The target is the endoribonuclease YbeY from Burkholderiaceae.

Target sequence: MNKLPSIELQYASAALKNKVMSIASEKEIGQWAKKCFTNFGRITVRFINKAEAHDLNLFFRGFDKPSNVLTFPYHSKDEAIDADIVLCMPIVCLEAKVQGKSVKDHLAHLLIHGCLHAQGHDHMSKTQTKKMEALEIKLLASIGIGNPY

Starting minibinder sequence: DKEELKKLLKIAYKEYSKFKKLVKEFSDSSDGISEDQQEVLEELKQLLKKIYRAARNVESKGESSDEFYSLLKEFNSVLAAAEKDVASAANQ

In silico complex, binder last:
């Protein structure tokens, strides 16, 4: 019988916490993340602004722009899950508006996306992309959210 | 405090970027990056990820800054040794 990871939520500011809480409860966000995993471990979901997202994306990925979500795995393949999923809320909100999605649906999608990356899923090829997108669609459906693709 | 940790983290980012650029410039003037240099670059990057986590845990969880400074000390030690190795190779 598999145990699920513990989920910790962090906010870079009180304003970010208030914004996220207006979109979804901490319990809901924790449940979304837990659905992605079958292993023991620790997942930290951190909500940040554009400045921190820009610094992280530039330094760790080499892109001079903020990213919507970044995943930092700290575990090796045979170890318990230990990862950070870092979400840039201004970008999440902007993308939801541009794509005509609710912010809640888009946030859930990006969190699930980051959680799959923490497990070693990738989208470097068309085959990997289709597989990862299929998992995302299935997980989103399990929480009542339609196909984002 | 947390502003001090942010400043130190940005300095560490810059030092890593300078060293990575130095290694790339050295490899362009020789027959490539050595396996040892590749391993050190990855070790430094992993240390920086842990330093970032330690900094945010001080900010968000009220943890002691001891882990942040211990990891930063390790990063600086690994970096200094790696810089000496590159300097020695450049003088051959």
């Amino acid at each position: 019988m598999n145990k699920l990871p513990s989920i910790e939520l962090q906010y870079a500011s009180a304003a970010l916490k208030n914004k996220v809480m207006s979109i979804a409860s901490e319990k809901e966000i924790g449940q979304w993340a837990k659905k992605c995993f079958t292993n023991f471990g620790r997942i930290t979901v951190r909500f940040i602004n554009k400045a921190e997202a820009h610094d992280l994306n530039l330094f760790f990925r080499g892109f001079d722009k903020p990213s919507n979500v970044l995943t930092f795995p700290y575990h090796s393949k045979d170890e318990a899950i230990d990862a950070d999923i870092v979400l840039c809320m201004p970008i999440v909100c902007l993308e939801a508006k541009v794509q005509g999605k609710s912010v809640k649906d888009h946030l859930a999608h990006l969190l699930i996306h980051g959680c799959l990356h923490a497990q070693g899923h990738d989208h470097m090829s068309k085959t990997q992309t289709k597989k990862m997108e299929a998992l995302e669609i299935k997980l989103l459906a399990s929480i009542g959210i339609g196909n984002p693709y | 405090d947390k502003e001090e940790l942010k400043k130190l983290l940005k300095i560490a980012y810059k030092e890593y970027s300078k060293f990575k650029k130095l290694v790339k410039e050295f490899s362009d003037s020789s027959d490539g990056i050595s396996e040892d240099q590749q391993e050190v670059l990855e070790e430094l990057k992993q240390l920086l990820k842990k330093i970032y986590r330690a900094a945010r845990n001080v900010e968000s969880k009220g943890e002691s800054s001891d882990e942040f400074y211990s990891l930063l000390k390790e990063f600086n030690s690994v970096l200094a040794a790696a810089e000496k190795d590159v300097a020695s190779a450049a003088n051959q």

All structures and binding effects described here are inferred by computation rather than observed in experiments.

With Arg53Leu/Lys61Phe, the binder is far less likely to bind than the starting design, by the model. Both positions lie on its second helix, where Arg53 forms a salt bridge with the target's Asp82 and rests against Tyr74, while Lys61 pairs with the target's Glu8. Hydrophobic replacements can keep neither charge pair, and the variant has no reliable placement on the target. The starting design remains the best so far.

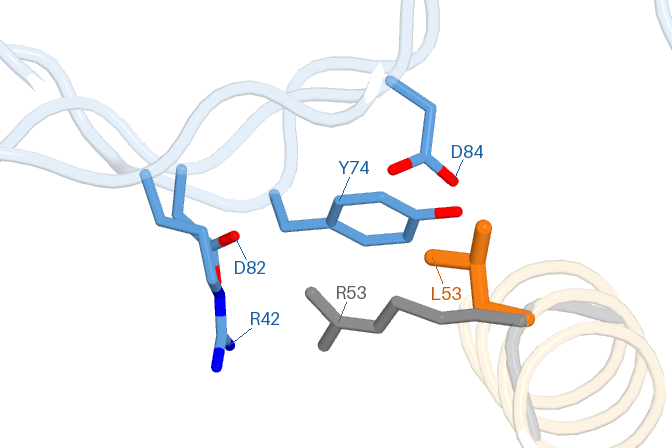
Arg53Leu, laid onto the earlier pose, near the target's Arg42, Tyr74, Asp82 and Asp84, with the old side chain gray, the new one orange and target residues blue. Each close-up shows one of several predicted models, with close polar atoms joined by dashes; some don't hold up in repeat predictions, and the text doesn't count them.

Tyr16Met/Arg53Ala/Glu59Tyr also makes binding far less likely in the model. Tyr16, on the binder's first helix, only grazes the target's Phe59. The other mutations remove charged groups, those of Arg53 facing the target's Asp82 and Glu59 facing its Arg46. No dependable pose emerges, and the loss cannot be assigned to one mutation.

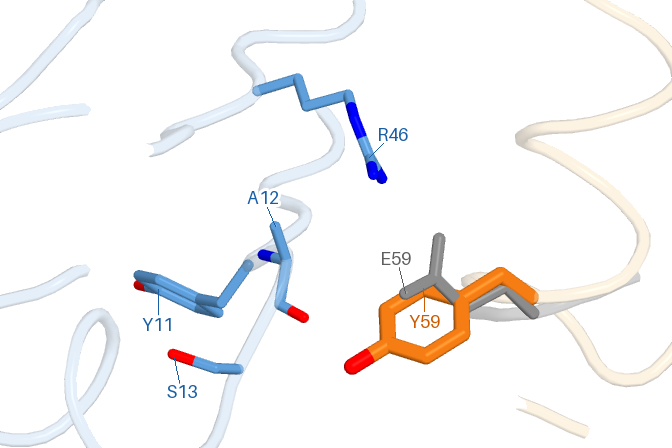
Glu59Tyr, laid onto the earlier pose, beside the target's Tyr11, Ala12, Ser13 and Arg46.

The design carrying Leu48Asn/Tyr52Met/Glu59Ala is much less likely to bind, by the model, and its position on the target is uncertain. In the starting binder, Leu48 lies against the target's Phe60, a greasy partner poorly suited to asparagine. Tyr52 covers the target's Leu56 and Phe72 while hydrogen bonding to its Arg46 and Glu52, and methionine offers neither the ring nor the hydroxyl. Alanine also gives up the salt bridge to the target's Arg46.

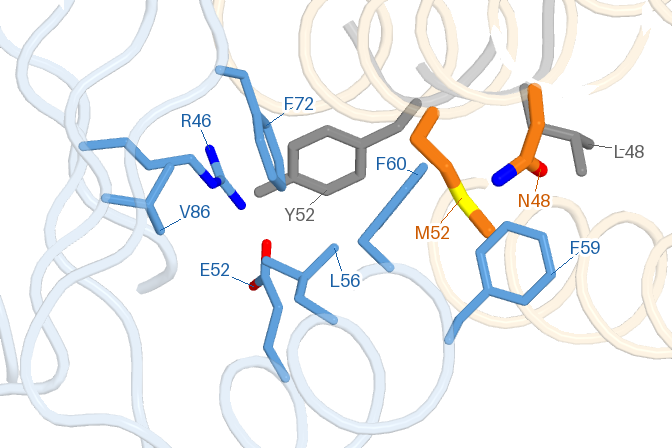
Tyr52Met and Leu48Asn, laid onto the earlier pose, among target residues including Arg46, Glu52, Leu56, Phe60 and Phe72.

Tyr13Trp/Lys45Glu/Arg53Phe leaves the binder less likely to bind, according to the model. Its Tyr13 originally sits against the target's Phe59 and Phe60, and its Lys45 donates a hydrogen bond to the Phe60 backbone, which a glutamate side chain cannot do. Phenylalanine at 53 has no charge to offer the target's Asp82. Without a trustworthy pose, the fit of the new rings is unknown.

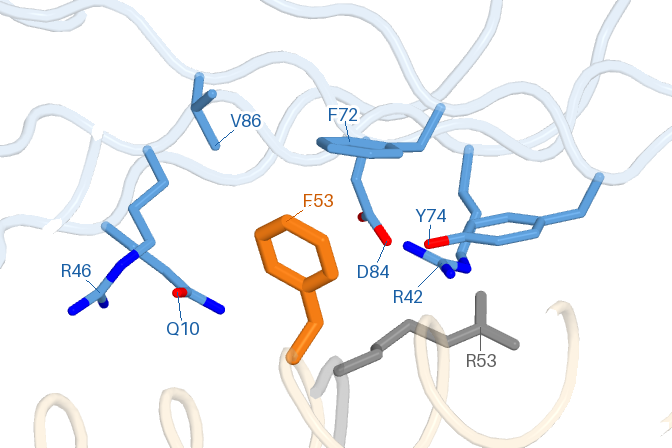
Arg53Phe with nearby target residues, including Arg42, Phe72, Tyr74 and Asp84.

Arg53Asn alone makes the design far less likely to bind, by the model, and leaves it without a settled pose. Asparagine is polar but short and neutral. It probably cannot replace either the charge that arginine presents to the target's Asp82 or the long side chain it lays against Tyr74.

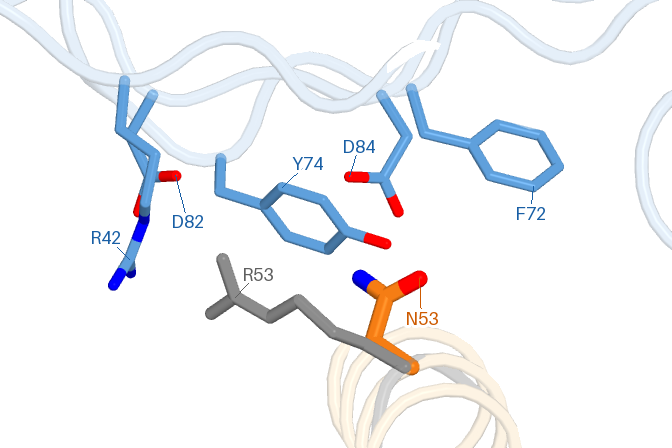
Arg53Asn, laid onto the earlier pose, near the target's Arg42, Phe72, Tyr74, Asp82 and Asp84.

With Glu59Asp, the design is about as likely to bind as before, by the model. The shorter acid on the binder's second helix loses the salt bridge to the target's Arg46 and finds no lasting partner. That bridge therefore seems to contribute little. The mutation is not kept.

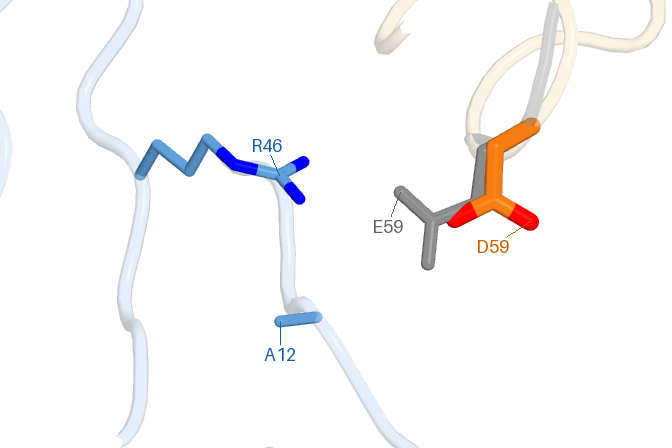
Glu59Asp beside the target's Ala12 and Arg46.

Arg53Leu, now by itself, gives a design that the model finds far less likely to bind, again with no reliable pose. Leucine could in principle lie against the target's Tyr74, but it cannot pair with Asp82. Together with the asparagine result, this suggests that neither a hydrophobic nor a neutral polar side chain stands in for arginine here.

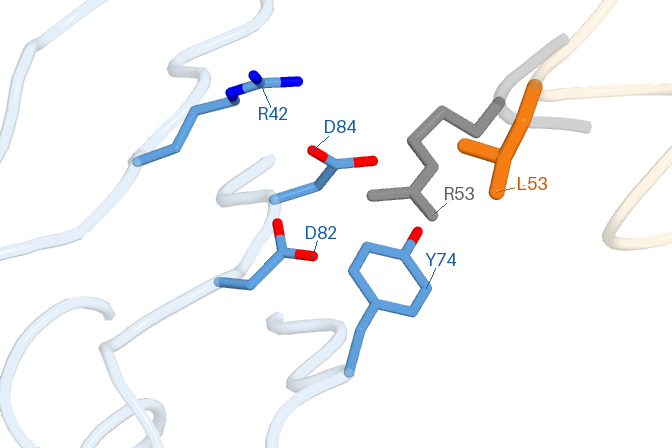
Arg53Leu near the target's Arg42, Tyr74, Asp82 and Asp84.

Ala55Trp makes the binder more likely to bind, by the model. The alanine, on the second helix, has no persistent contact, whereas tryptophan reaches the target's Glu52 and lies against it. The broad indole ring probably helps by covering surface that a methyl group cannot reach. Elsewhere, the binder's Lys49 gains a hydrogen bond to the backbone of the target's Pro73, and its Lys45 loses the one to Phe60. This becomes the best design so far, and later designs inherit Trp55.

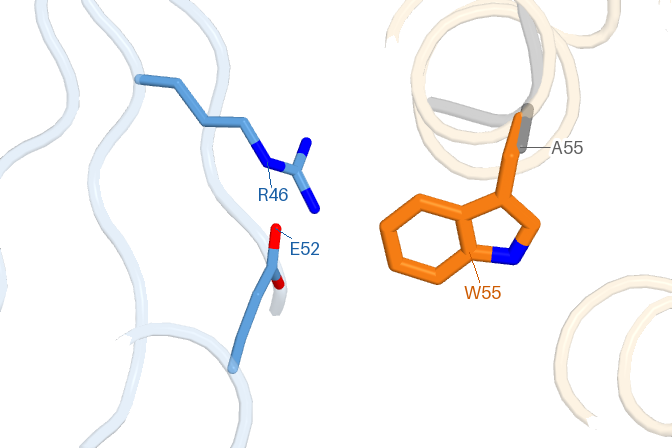
Ala55Trp beside the target's Arg46 and Glu52.

Adding Ser17Met/Lys49Leu/Arg56Glu yields a design far less likely to bind in the model, with no well-defined pose. The binder's Ser17 only brushes the target's Phe59. Its Lys49 lies across the target's Phe60 and Phe72, and leucine cannot keep the hydrogen bond to Pro73. Its Arg56 hydrogen bonds to the target's Gln10 and Thr44 and pairs with Asp84, so glutamate would put like charges together. That repulsion is a plausible cause, though it is not tested alone.

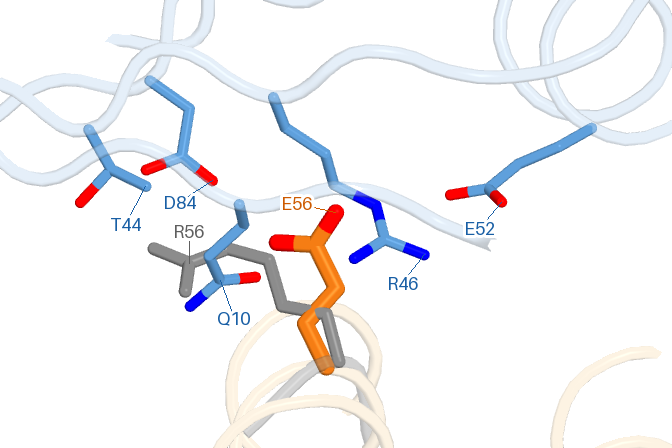
Arg56Glu, laid onto the earlier pose, among the target's Gln10, Thr44, Arg46, Glu52 and Asp84.

Arg56Thr leaves the design about as likely to bind as the best so far, by the model. Threonine gives up the contacts with the target's Gln10, Thr44 and Asp84 and only rests against Arg46. However, the binder's Arg53 picks up a salt bridge with Asp84, which may compensate. A side chain with many contacts can thus be dispensable. The mutation is not carried forward.

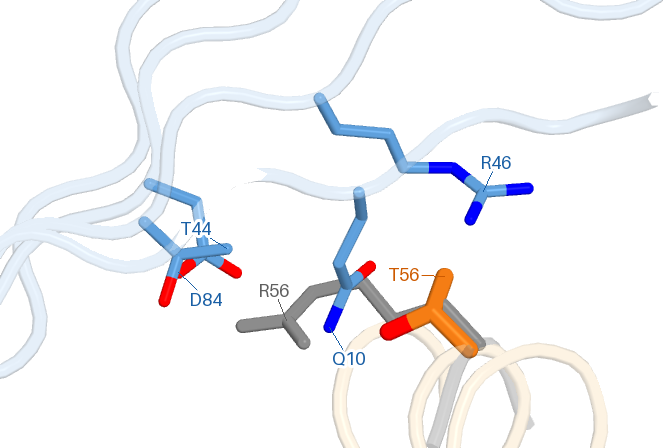
Arg56Thr among the target's Gln10, Thr44, Arg46 and Asp84.

By the model, Leu48Phe/Arg53His/Asn57Gln is far less likely to bind, and its placement is unresolved. The mutations enlarge the binder residue against the target's Phe60 and lengthen the amide that hydrogen bonds to its Gln10. Histidine, shorter than arginine and mostly neutral, is a poor partner for the target's Asp82. The result fits the earlier losses at position 53, although the other mutations may contribute.

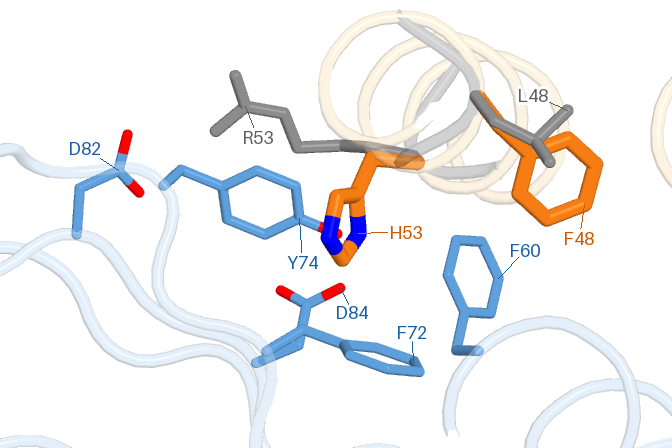
Arg53His and Leu48Phe, laid onto the earlier pose, near the target's Phe60, Phe72, Tyr74, Asp82 and Asp84.

With Tyr13Asp/Lys45Phe, binding is again much less likely in the model, and no convincing pose is found. The binder's Tyr13 lies against the target's Phe59 and Phe60, and its Lys45 also touches Phe60. Aspartate would set a small charged group against these rings, near the target's acidic Asp55. That mismatch may explain the loss, but the effect of Phe45 cannot be separated from it.

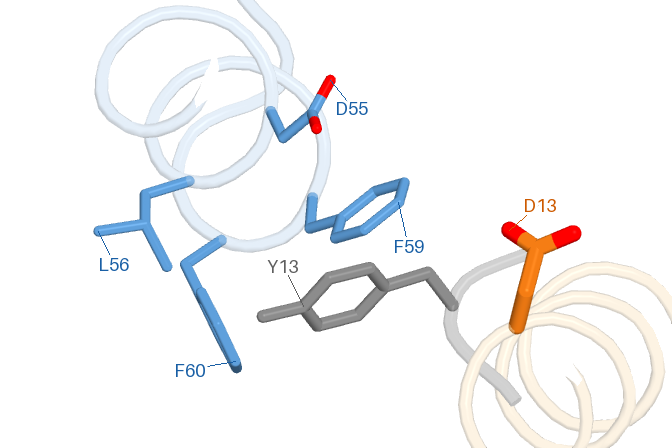
Tyr13Asp near the target's Asp55, Leu56, Phe59 and Phe60.

The design with Leu5Val/Lys49Met is more likely to bind, by the model. Position 5, on the binder's first helix, has no stable contact before or after. Met49 keeps the packing against the target's Phe60 and Phe72 and extends it to Pro73 and Tyr74. The side-chain hydrogen bond to Pro73 goes, while the binder's backbone bonds to Tyr74. A flexible, uncharged chain suits this aromatic patch, making Met49 the likelier contributor, though it is not isolated.

Nearby, the binder's Arg53 gains a salt bridge with the target's Asp84, and its Tyr52 loses the hydrogen bond to Arg46. The binder's Arg56 loses contacts with the target's Gln10 and Thr44 and now sits close to the like charge of Arg46. Both mutations join the best design so far.

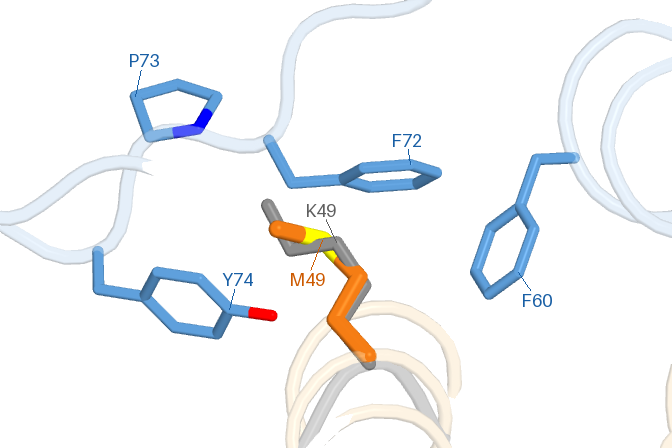
Lys49Met among the target's Phe60, Phe72, Pro73 and Tyr74.

Tyr13Leu/Arg56Ser/Glu63Asp makes the binder more likely to bind still, by the model. Leu13 keeps the hydrophobic contact with the target's Phe59 and Phe60, and the binder's Lys10 now lies along Asp55 and Phe59. Ser56 gives up the salt bridge to the target's Asp84 but touches Arg46 without repelling it, and the binder's Tyr52 regains its hydrogen bond to that arginine. Position 63, in a binder loop, makes no lasting contact either way. Relief of charge repulsion may help, but the credit cannot be divided. All three mutations are kept.

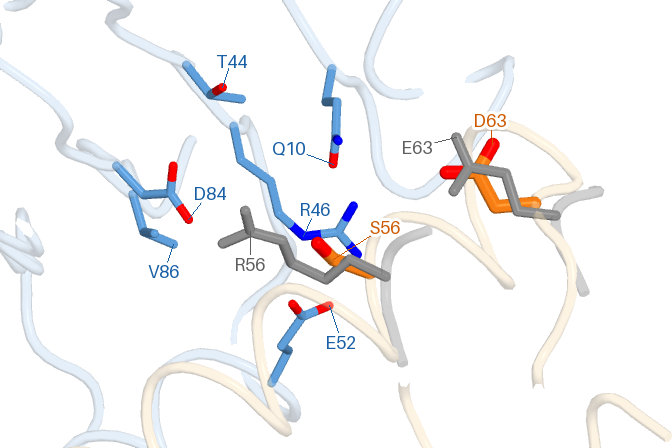
Arg56Ser and Glu63Asp, with target residues including Gln10, Thr44, Arg46 and Asp84.

Lys10Arg/Tyr52Phe is less likely to bind than the best design so far, by the model. Arg10 preserves the salt bridge with the target's Asp55 but loses contact with Phe59. Phe52 still covers the target's Leu56 and Phe72 and adds Val86, but lacking a hydroxyl, it cannot hydrogen bond to Arg46 and Glu52. The binder's Trp55 gains contact with Arg46. The added packing apparently does not offset the losses, and neither mutation is kept.

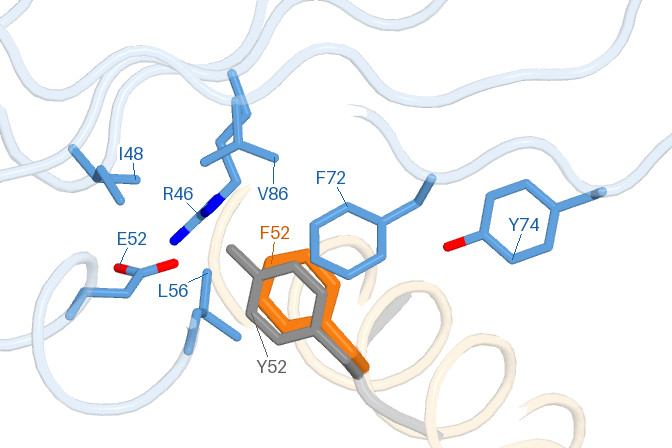
Tyr52Phe among target residues including Arg46, Glu52, Leu56, Phe72 and Val86.

The best design overall carries Leu5Val/Tyr13Leu/Lys49Met/Ala55Trp/Arg56Ser/Glu63Asp. By the model, it is far more likely to bind than the starting design, and its interface is predicted with confidence.

Final sequence: DKEEVKKLLKIALKEYSKFKKLVKEFSDSSDGISEDQQEVLEELKQLLMKIYRAWSNVESKGDSSDEFYSLLKEFNSVLAAAEKDVASAANQ

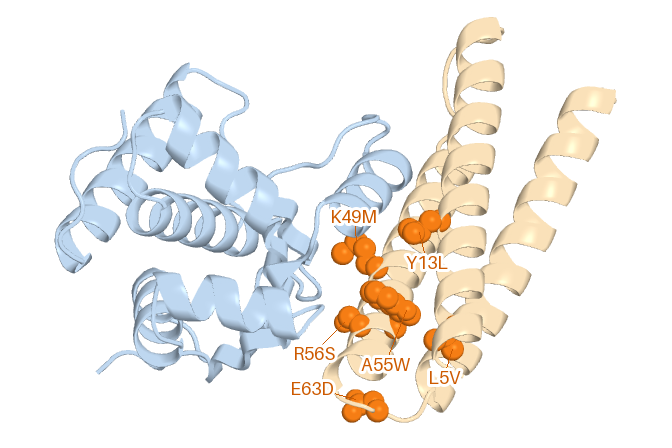
The final complex, with the target pale blue, the binder pale orange and side chains that differ from the start as orange spheres.

On this target, the predictions most clearly favor arginine at binder position 53, reaching the target's Asp82 and Asp84 and lying against Tyr74. Every design that replaces it fares worse. They also favor hydrophobic cover for the target's Phe59, Phe60 and Phe72, supplied by Leu13, Leu48 and Met49, and a tryptophan at 55 against the target's Glu52. Tyr52 appears to suit the border between greasy and charged surface, offering both a ring and a hydroxyl.

Binder position 56 accepts a small neutral side chain beside the target's Arg46, and the salt bridge from position 59 seems optional. Lys10, Asn57 and Lys61 remain paired with the target's Asp55, Gln10 and Glu8, though none is tested alone. Besides keeping Arg53, the predictions suggest avoiding acids at 13 and 56, a polar residue at 48 and loss of the hydroxyl at 52, with the caution that these come from combined mutations.